Biochemist: The target is large ribosomal subunit protein uL22 from Deltaproteobacteria, or possibly one domain of it: MEASATLRNIRISAKKMGPVLKLVRGRSLNQALAQLRFTPRKGAKILQKVMESARANAFEKQIDVDNLKVKTVFVNKGPTMFRIMTRQRGMAHRIQKRMSHVTVVLED

The binder is a nanobody, numbered sequentially along its chain, and starts as: DVQLQESGGGLVQAGGSLRLSCAASGSVFGIYTSGWWRQAPGKEREFVARINDEGRTTLADSVKGRFTISIDSAENTLALQMNRLKPEDTAVYYCFALGFRVYWGQGTQVTVSS

Predicted structure:
Amino acid sequence: MEASATLRNIRISAKKMGPVLKLVRGRSLNQALAQLRFTPRKGAKILQKVMESARANAFEKQIDVDNLKVKTVFVNKGPTMFRIMTRQRGMAHRIQKRMSHVTVVLED
Amino acid sequence: DVQLQESGGGLVQAGGSLRLSCAASGSVFGIYTSGWWRQAPGKEREFVARINDEGRTTLADSVKGRFTISIDSAENTLALQMNRLKPEDTAVYYCFALGFRVYWGQGTQVTVSS
Repeated sequence: MEASATLRNIRISAKKMGPVLKLVRGRSLNQALAQLRFTPRKGAKILQKVMESARANAFEKQIDVDNLKVKTVFVNKGPTMFRIMTRQRGMAHRIQKRMSHVTVVLED
Repeated sequence: DVQLQESGGGLVQAGGSLRLSCAASGSVFGIYTSGWWRQAPGKEREFVARINDEGRTTLADSVKGRFTISIDSAENTLALQMNRLKPEDTAVYYCFALGFRVYWGQGTQVTVSS
């Protein structure tokens, strides 16, 4: 049985998420959560949140959450937002704000 | 380890209301996803409601519009407000929290008479 969760439109690039996803691939849910709790990176907090949501969804389905493992974890690019920033008197400057969607799939 | 204790169960007539409370021996409400399950005699246990650390709630379809889940930050308790109760709501109601492991309460009986 499987349970999943996706957190959409997260203000982090897919490139910055990739290394964090490696921390949890192939691990049990409990091992992955323990490691993420003590990893002081924005991506780790995001992934922890997605994994906890997937655990709650599994729990709702009556899956034994103590025996779950990470089946799949991935990031997709979301929309790119633009902001106008004035850095010098009279000049406008566009900066890009990349977003991502993070998905976790858990299996027993 | 964290201990959970339910209160507020009892006997009520159909159409009535009850408010269940769950107290914790440690800080779990507002930090971990927590909620309520129920089990009627001879039936499998059933999800009722949950609330996450951001206050987002999820309710089972069978109780939507009748039940409300909330956290009382001042009292450090989790609450389930049950309105328009039906005989099929009769069950033992269990509080849970998804912390480092699953924490369960011992349950409180709710009986709805017709």

Where does it sit?

Structural biologist: On a largely helical surface. The binder's Trp37, Phe96, Leu98, Val102 and Trp104 gather around the target's Phe59, while its Arg50 and Glu54 form salt bridges with the target's Glu60 and Lys49, respectively. All the structures and binding effects here are computed, not measured.

Biochemist: Is L98F, in CDR3, bad news for binding?

Structural biologist: Yes, predicted binding suffers. Leu98 packs against the target's Ala56 and Phe59, and its backbone hydrogen-bonds to Arg55. Phenylalanine keeps the packing but loses that bond. Although the binder's Tyr32 and Val102 gain contacts, its Arg50 lets go of the target's Ala56 and Asn57, suggesting that the larger ring shifts the fit.

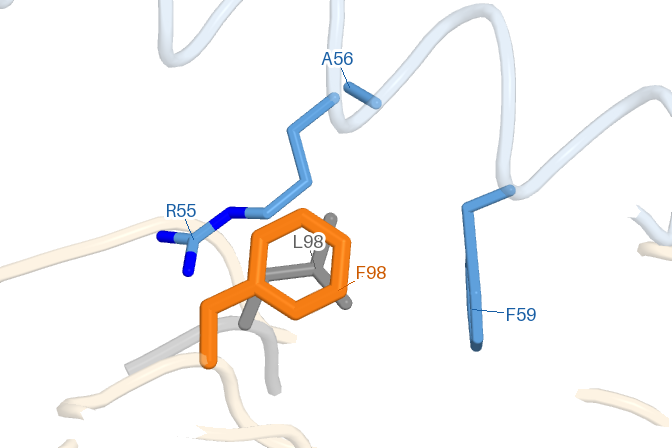
L98F beside the target's Arg55, Ala56 and Phe59, with the old side chain gray, the new one orange and target residues blue. Each close-up shows one of several predicted models, with close polar atoms joined by dashes; only those that persist from model to model count as bonds in the text.

Biochemist: Does R50E, in CDR2, strengthen the hold on the target?

Structural biologist: No, predicted binding gets much weaker. Besides pairing with Glu60, Arg50 lies against the target's Ala56 and hydrogen-bonds to its backbone and to Asn57. The mutant has no reliable bound arrangement. Glutamate cannot donate those bonds and probably repels Glu60.

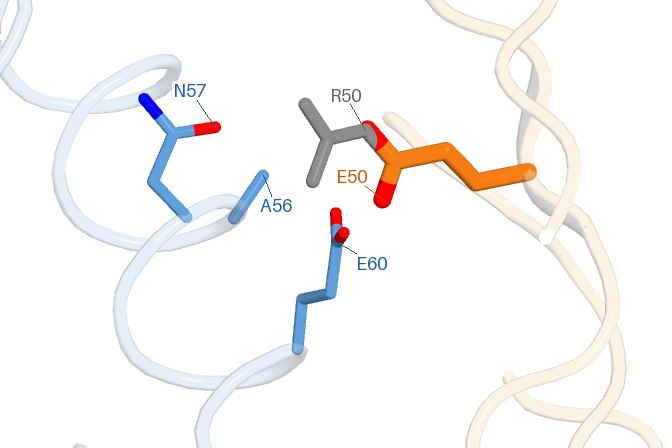
R50E laid onto the earlier pose, with the target's Ala56, Asn57 and Glu60.

Biochemist: What does F96I, in CDR3, do to the strength of the complex?

Structural biologist: It is predicted to weaken it. Phe96 rests against the target's Phe59, and with isoleucine the binder cannot be placed with confidence. Being hydrophobic may not be enough to replace a flat aromatic ring.

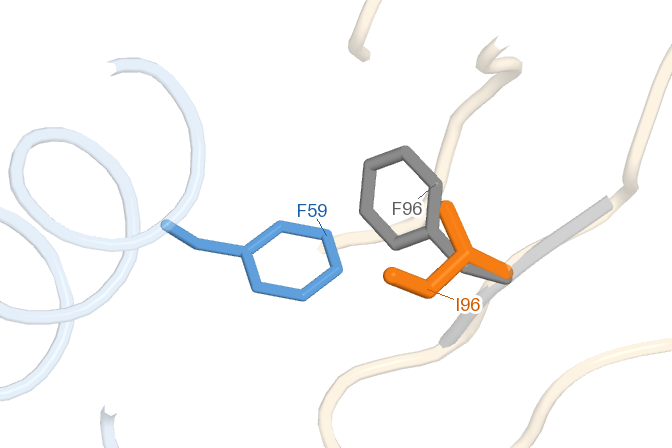
F96I laid onto the earlier pose, with the target's Phe59.

Biochemist: Would L98I count as affinity maturation?

Structural biologist: No, it sharply erodes predicted affinity. Leucine's contacts with the target's Arg55, Ala56 and Phe59 give way to an uncertain pose. Isoleucine is the same size but branches nearer the backbone, so, taken with L98F, this suggests that leucine's particular shape matters.

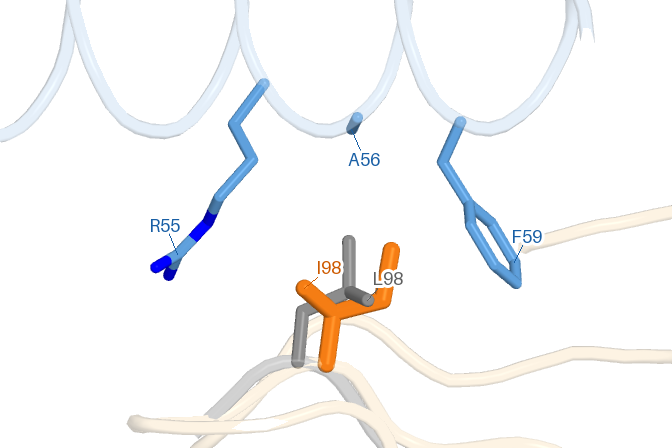
L98I with the target's Arg55, Ala56 and Phe59.

Biochemist: How does F96P affect the bound state?

Structural biologist: The modelled bound state is strongly destabilised, and no convincing pose emerges. Proline removes the aromatic ring that meets the target's Phe59, and it may also distort the strand leading into CDR3.

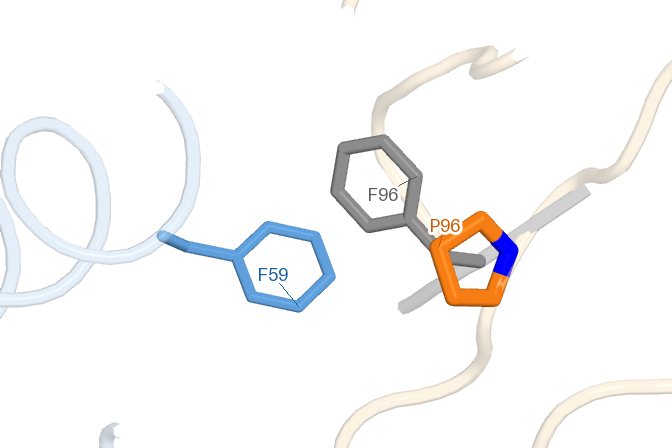
F96P laid onto the earlier pose, with the target's Phe59.

Biochemist: Does combining T33W in CDR1 with F96I hurt binding?

Structural biologist: Yes, predicted binding suffers badly. Thr33 only grazes the target's Ala56, Phe96 contacts Phe59, and the double mutant has no dependable placement. F96I is unfavorable alone, and the bulky tryptophan evidently fails to rescue it.

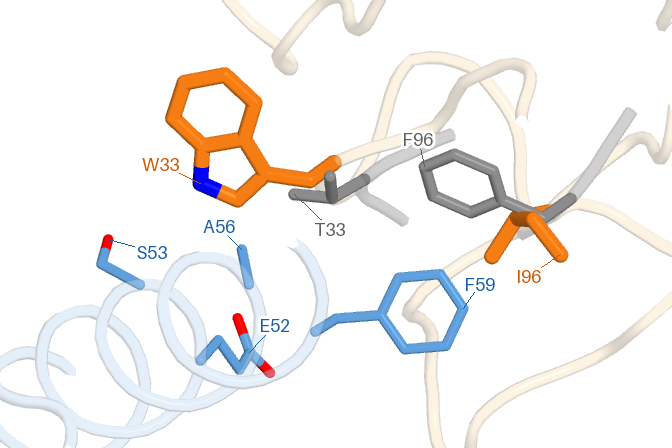
T33W and F96I with the target's Glu52, Ser53, Ala56 and Phe59.

Biochemist: Does E54Q, in CDR2, tighten the binder's grip?

Structural biologist: No, the predicted grip loosens. Glu54 packs against the target's Lys49 and forms a salt bridge with it, whereas glutamine hardly reaches it. The two side chains are similar in shape, so the lost charge is the likely cause.

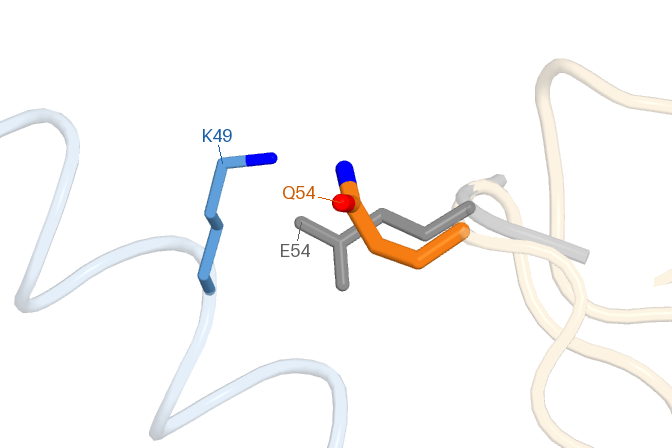
E54Q with the target's Lys49.

Biochemist: What do G30D and T33H, both in CDR1, do to the complex?

Structural biologist: Together they are predicted to strengthen it, making this the best design so far. Where threonine just brushes the target's Ala56, His33 packs against Glu52, Ser53 and Ala56. Position 30 has no lasting contact as glycine or aspartate at this stage. The histidine plausibly fills spare room along the helix, but neither substitution is tested alone, so the credit cannot be divided. Both carry forward.

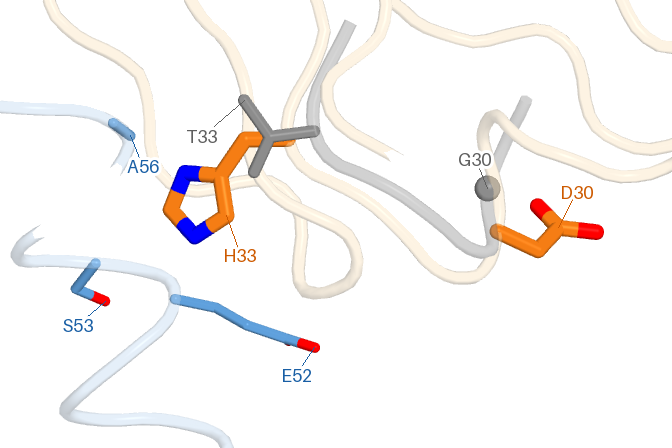
G30D and T33H with the target's Glu52, Ser53 and Ala56.

Biochemist: On that background, do F96V and L98F together mature affinity?

Structural biologist: No, predicted affinity falls steeply, and the pose becomes unreliable. Both original side chains contact the target's Phe59, so one might expect a ring added at 98 to make up for the one removed at 96. There is no sign that it does.

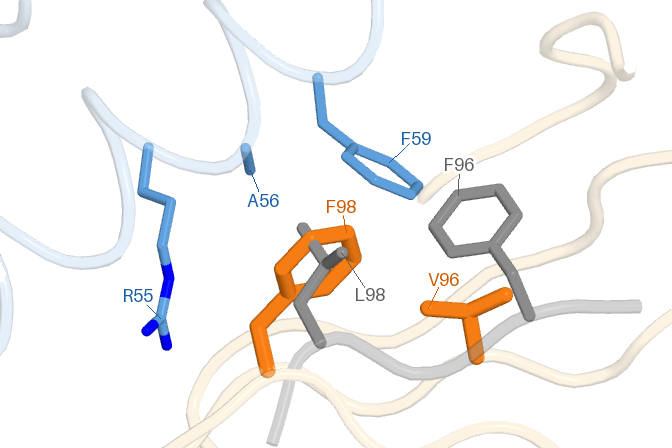
F96V and L98F with the target's Arg55, Ala56 and Phe59.

Biochemist: How would you describe the effect of R50S on the bound state?

Structural biologist: It is destabilised in the prediction. Serine hydrogen-bonds to the target's Glu60, but arginine's salt bridge and its contacts with Ala56 and Asn57 are gone. The binder's Thr58 gains packing on Glu60, while Trp37 loses it and His33 leaves the target's Ser53. A short polar group seems only a partial substitute.

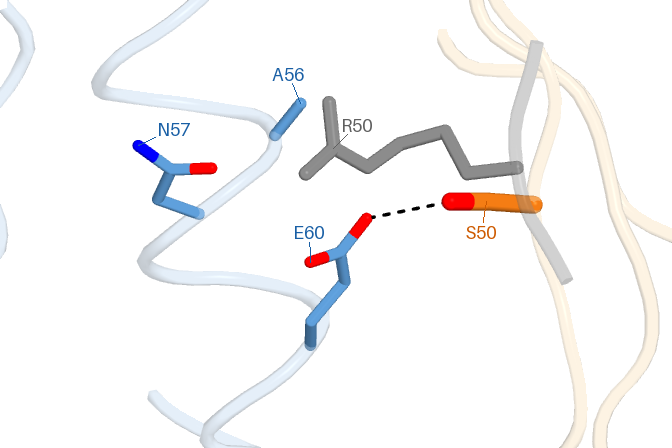
R50S with the target's Ala56, Asn57 and Glu60.

Biochemist: Is F96L bad news?

Structural biologist: Yes, very bad for predicted binding. The packing on the target's Phe59 again gives way to an unsettled pose. Isoleucine, proline and leucine all fall short individually, which points to a need for the aromatic ring.

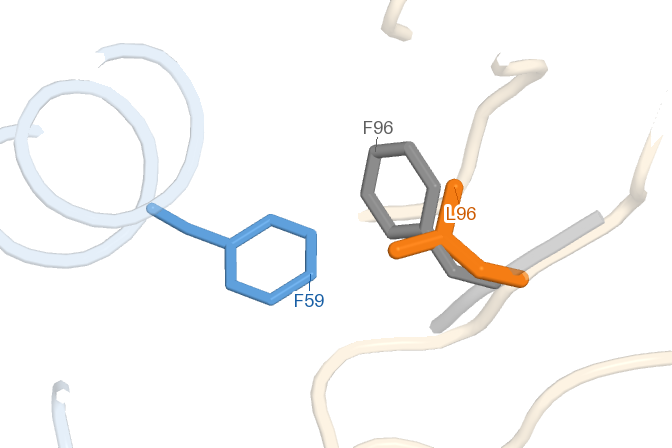
F96L with the target's Phe59.

Biochemist: Does Y32S, in CDR1, strengthen binding?

Structural biologist: Yes, predicted binding is stronger. Tyr32 makes no consistent contact, but serine packs against the target's Glu52 and hydrogen-bonds to Arg55, although the neighbouring His33 loses touch with the target's Ser53. The smaller side chain probably lets the loop settle against the helix. Ser32 joins Asp30 and His33 in the best design so far.

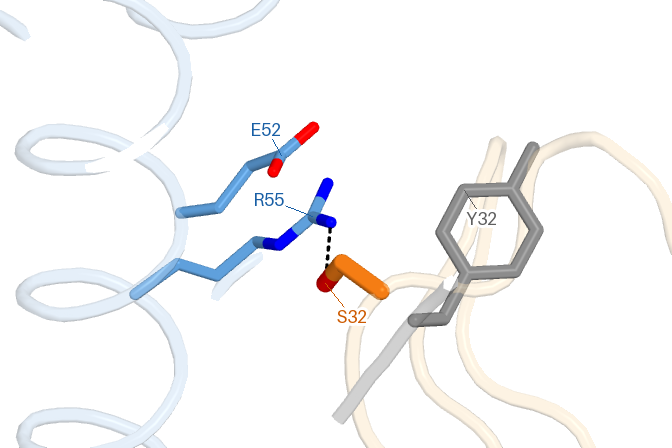
Y32S with the target's Glu52 and Arg55.

Biochemist: What does R50L do to the strength of the complex?

Structural biologist: It weakens it greatly in the model. Leucine only skims the target's Ala56 and Glu60, with none of arginine's hydrogen bonds or its salt bridge, and the binder's Trp37 also loses Glu60. This patch appears to need polar partners, which serine partly supplies and leucine cannot.

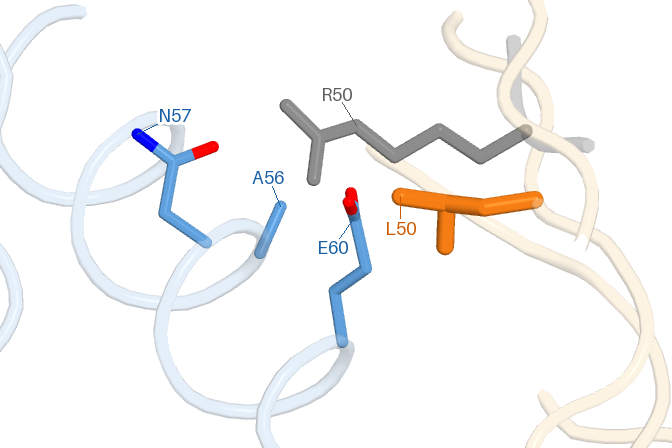
R50L with the target's Ala56, Asn57 and Glu60.

Biochemist: Would T58P, in CDR2, be an affinity-maturing change?

Structural biologist: No, predicted affinity drops a long way. Threonine and proline both make only glancing contact with the target's Glu60. The losses lie elsewhere: the binder's Ser32 releases Glu52 and Arg55, and its Trp37 releases Glu60. Proline restricts the backbone and lacks an amide hydrogen, so it may disturb the binder's seating from a distance.

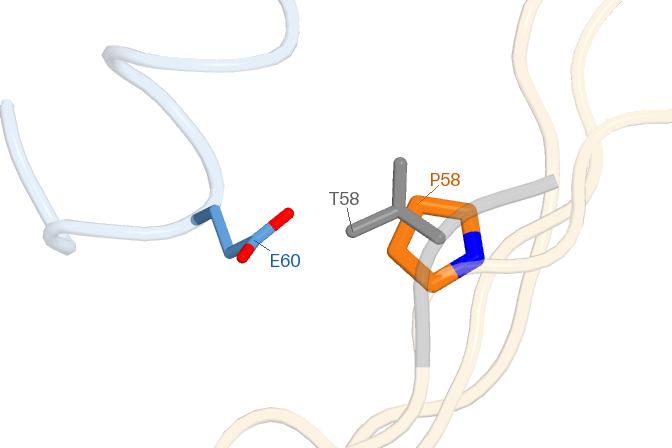
T58P with the target's Glu60.

Biochemist: What is the impact of V102L, in CDR3, on the bound state?

Structural biologist: The modelled bound state is essentially unaltered. Valine and leucine both pack against the target's Phe59, so the extra carbon seems to add nothing. Val102 stays.

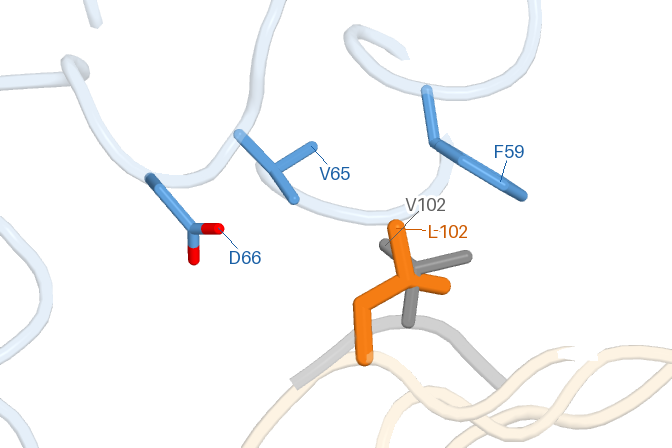
V102L with the target's Phe59, Val65 and Asp66.

Biochemist: Does F100N, also in CDR3, harm binding?

Structural biologist: No, predicted binding rises, and the substitution is kept. Phe100 lies against the target's Arg37 in the starting design but has no stable contact in the best design so far. Asn100 hydrogen-bonds through its backbone to the target's Asn30. Since the bond comes from the main chain, asparagine may help by changing how the loop sits.

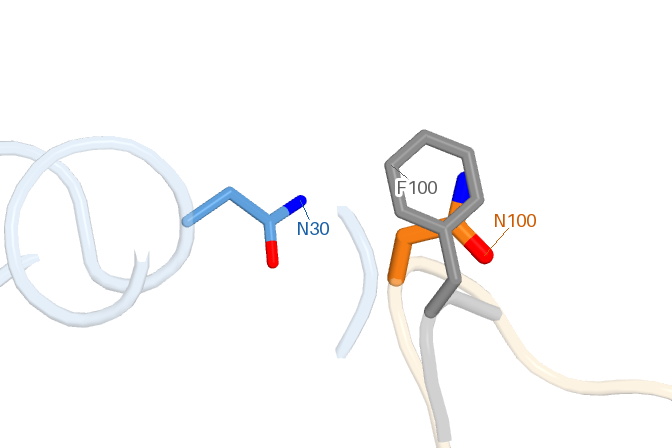
F100N with the target's Asn30.

Biochemist: Which design is best overall?

Structural biologist: The one carrying G30D, Y32S, T33H and F100N, which is predicted to bind far better than the start, with a confidently modelled interface: DVQLQESGGGLVQAGGSLRLSCAASGSVFDISHSGWWRQAPGKEREFVARINDEGRTTLADSVKGRFTISIDSAENTLALQMNRLKPEDTAVYYCFALGNRVYWGQGTQVTVSS

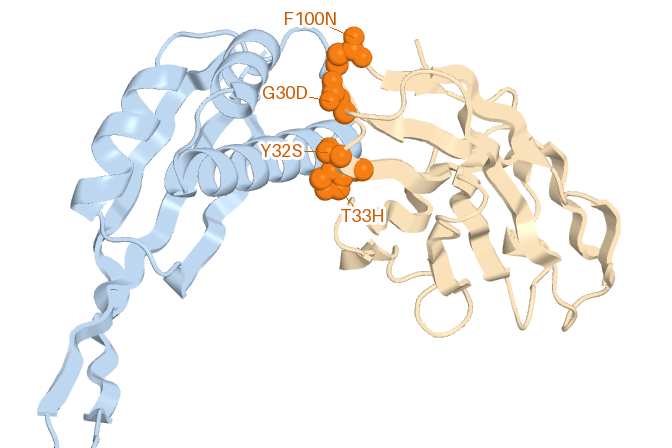
The whole final complex, with the target pale blue, the binder pale orange and the side chains that differ from the start as orange spheres.

Biochemist: So what does this target want from a binder?

Structural biologist: The predictions favor a hydrophobic cluster around its Phe59, with phenylalanine at binder position 96 and leucine at 98, supported by Trp37 and Trp104. Valine or leucine serves at 102. They also favor arginine at 50, reaching the target's Ala56, Asn57 and Glu60.

Along the helix, they favor a small polar serine at 32 and histidine at 33, the latter seen only together with Asp30. In the final model, that aspartate forms a salt bridge with the target's Arg37. The target's Lys49 appears to want an acidic partner: Glu54 at the start, and Asp53 in the final model, despite the like charge of the target's Glu52 nearby. In CDR3, the backbones of Gly99 and Asn100 bond to the target's Arg55 and Asn30, respectively.

They argue against losing the ring at 96, changing leucine's shape at 98, replacing Arg50 with an acidic, short or hydrophobic residue, neutralising Glu54, or putting proline at 58.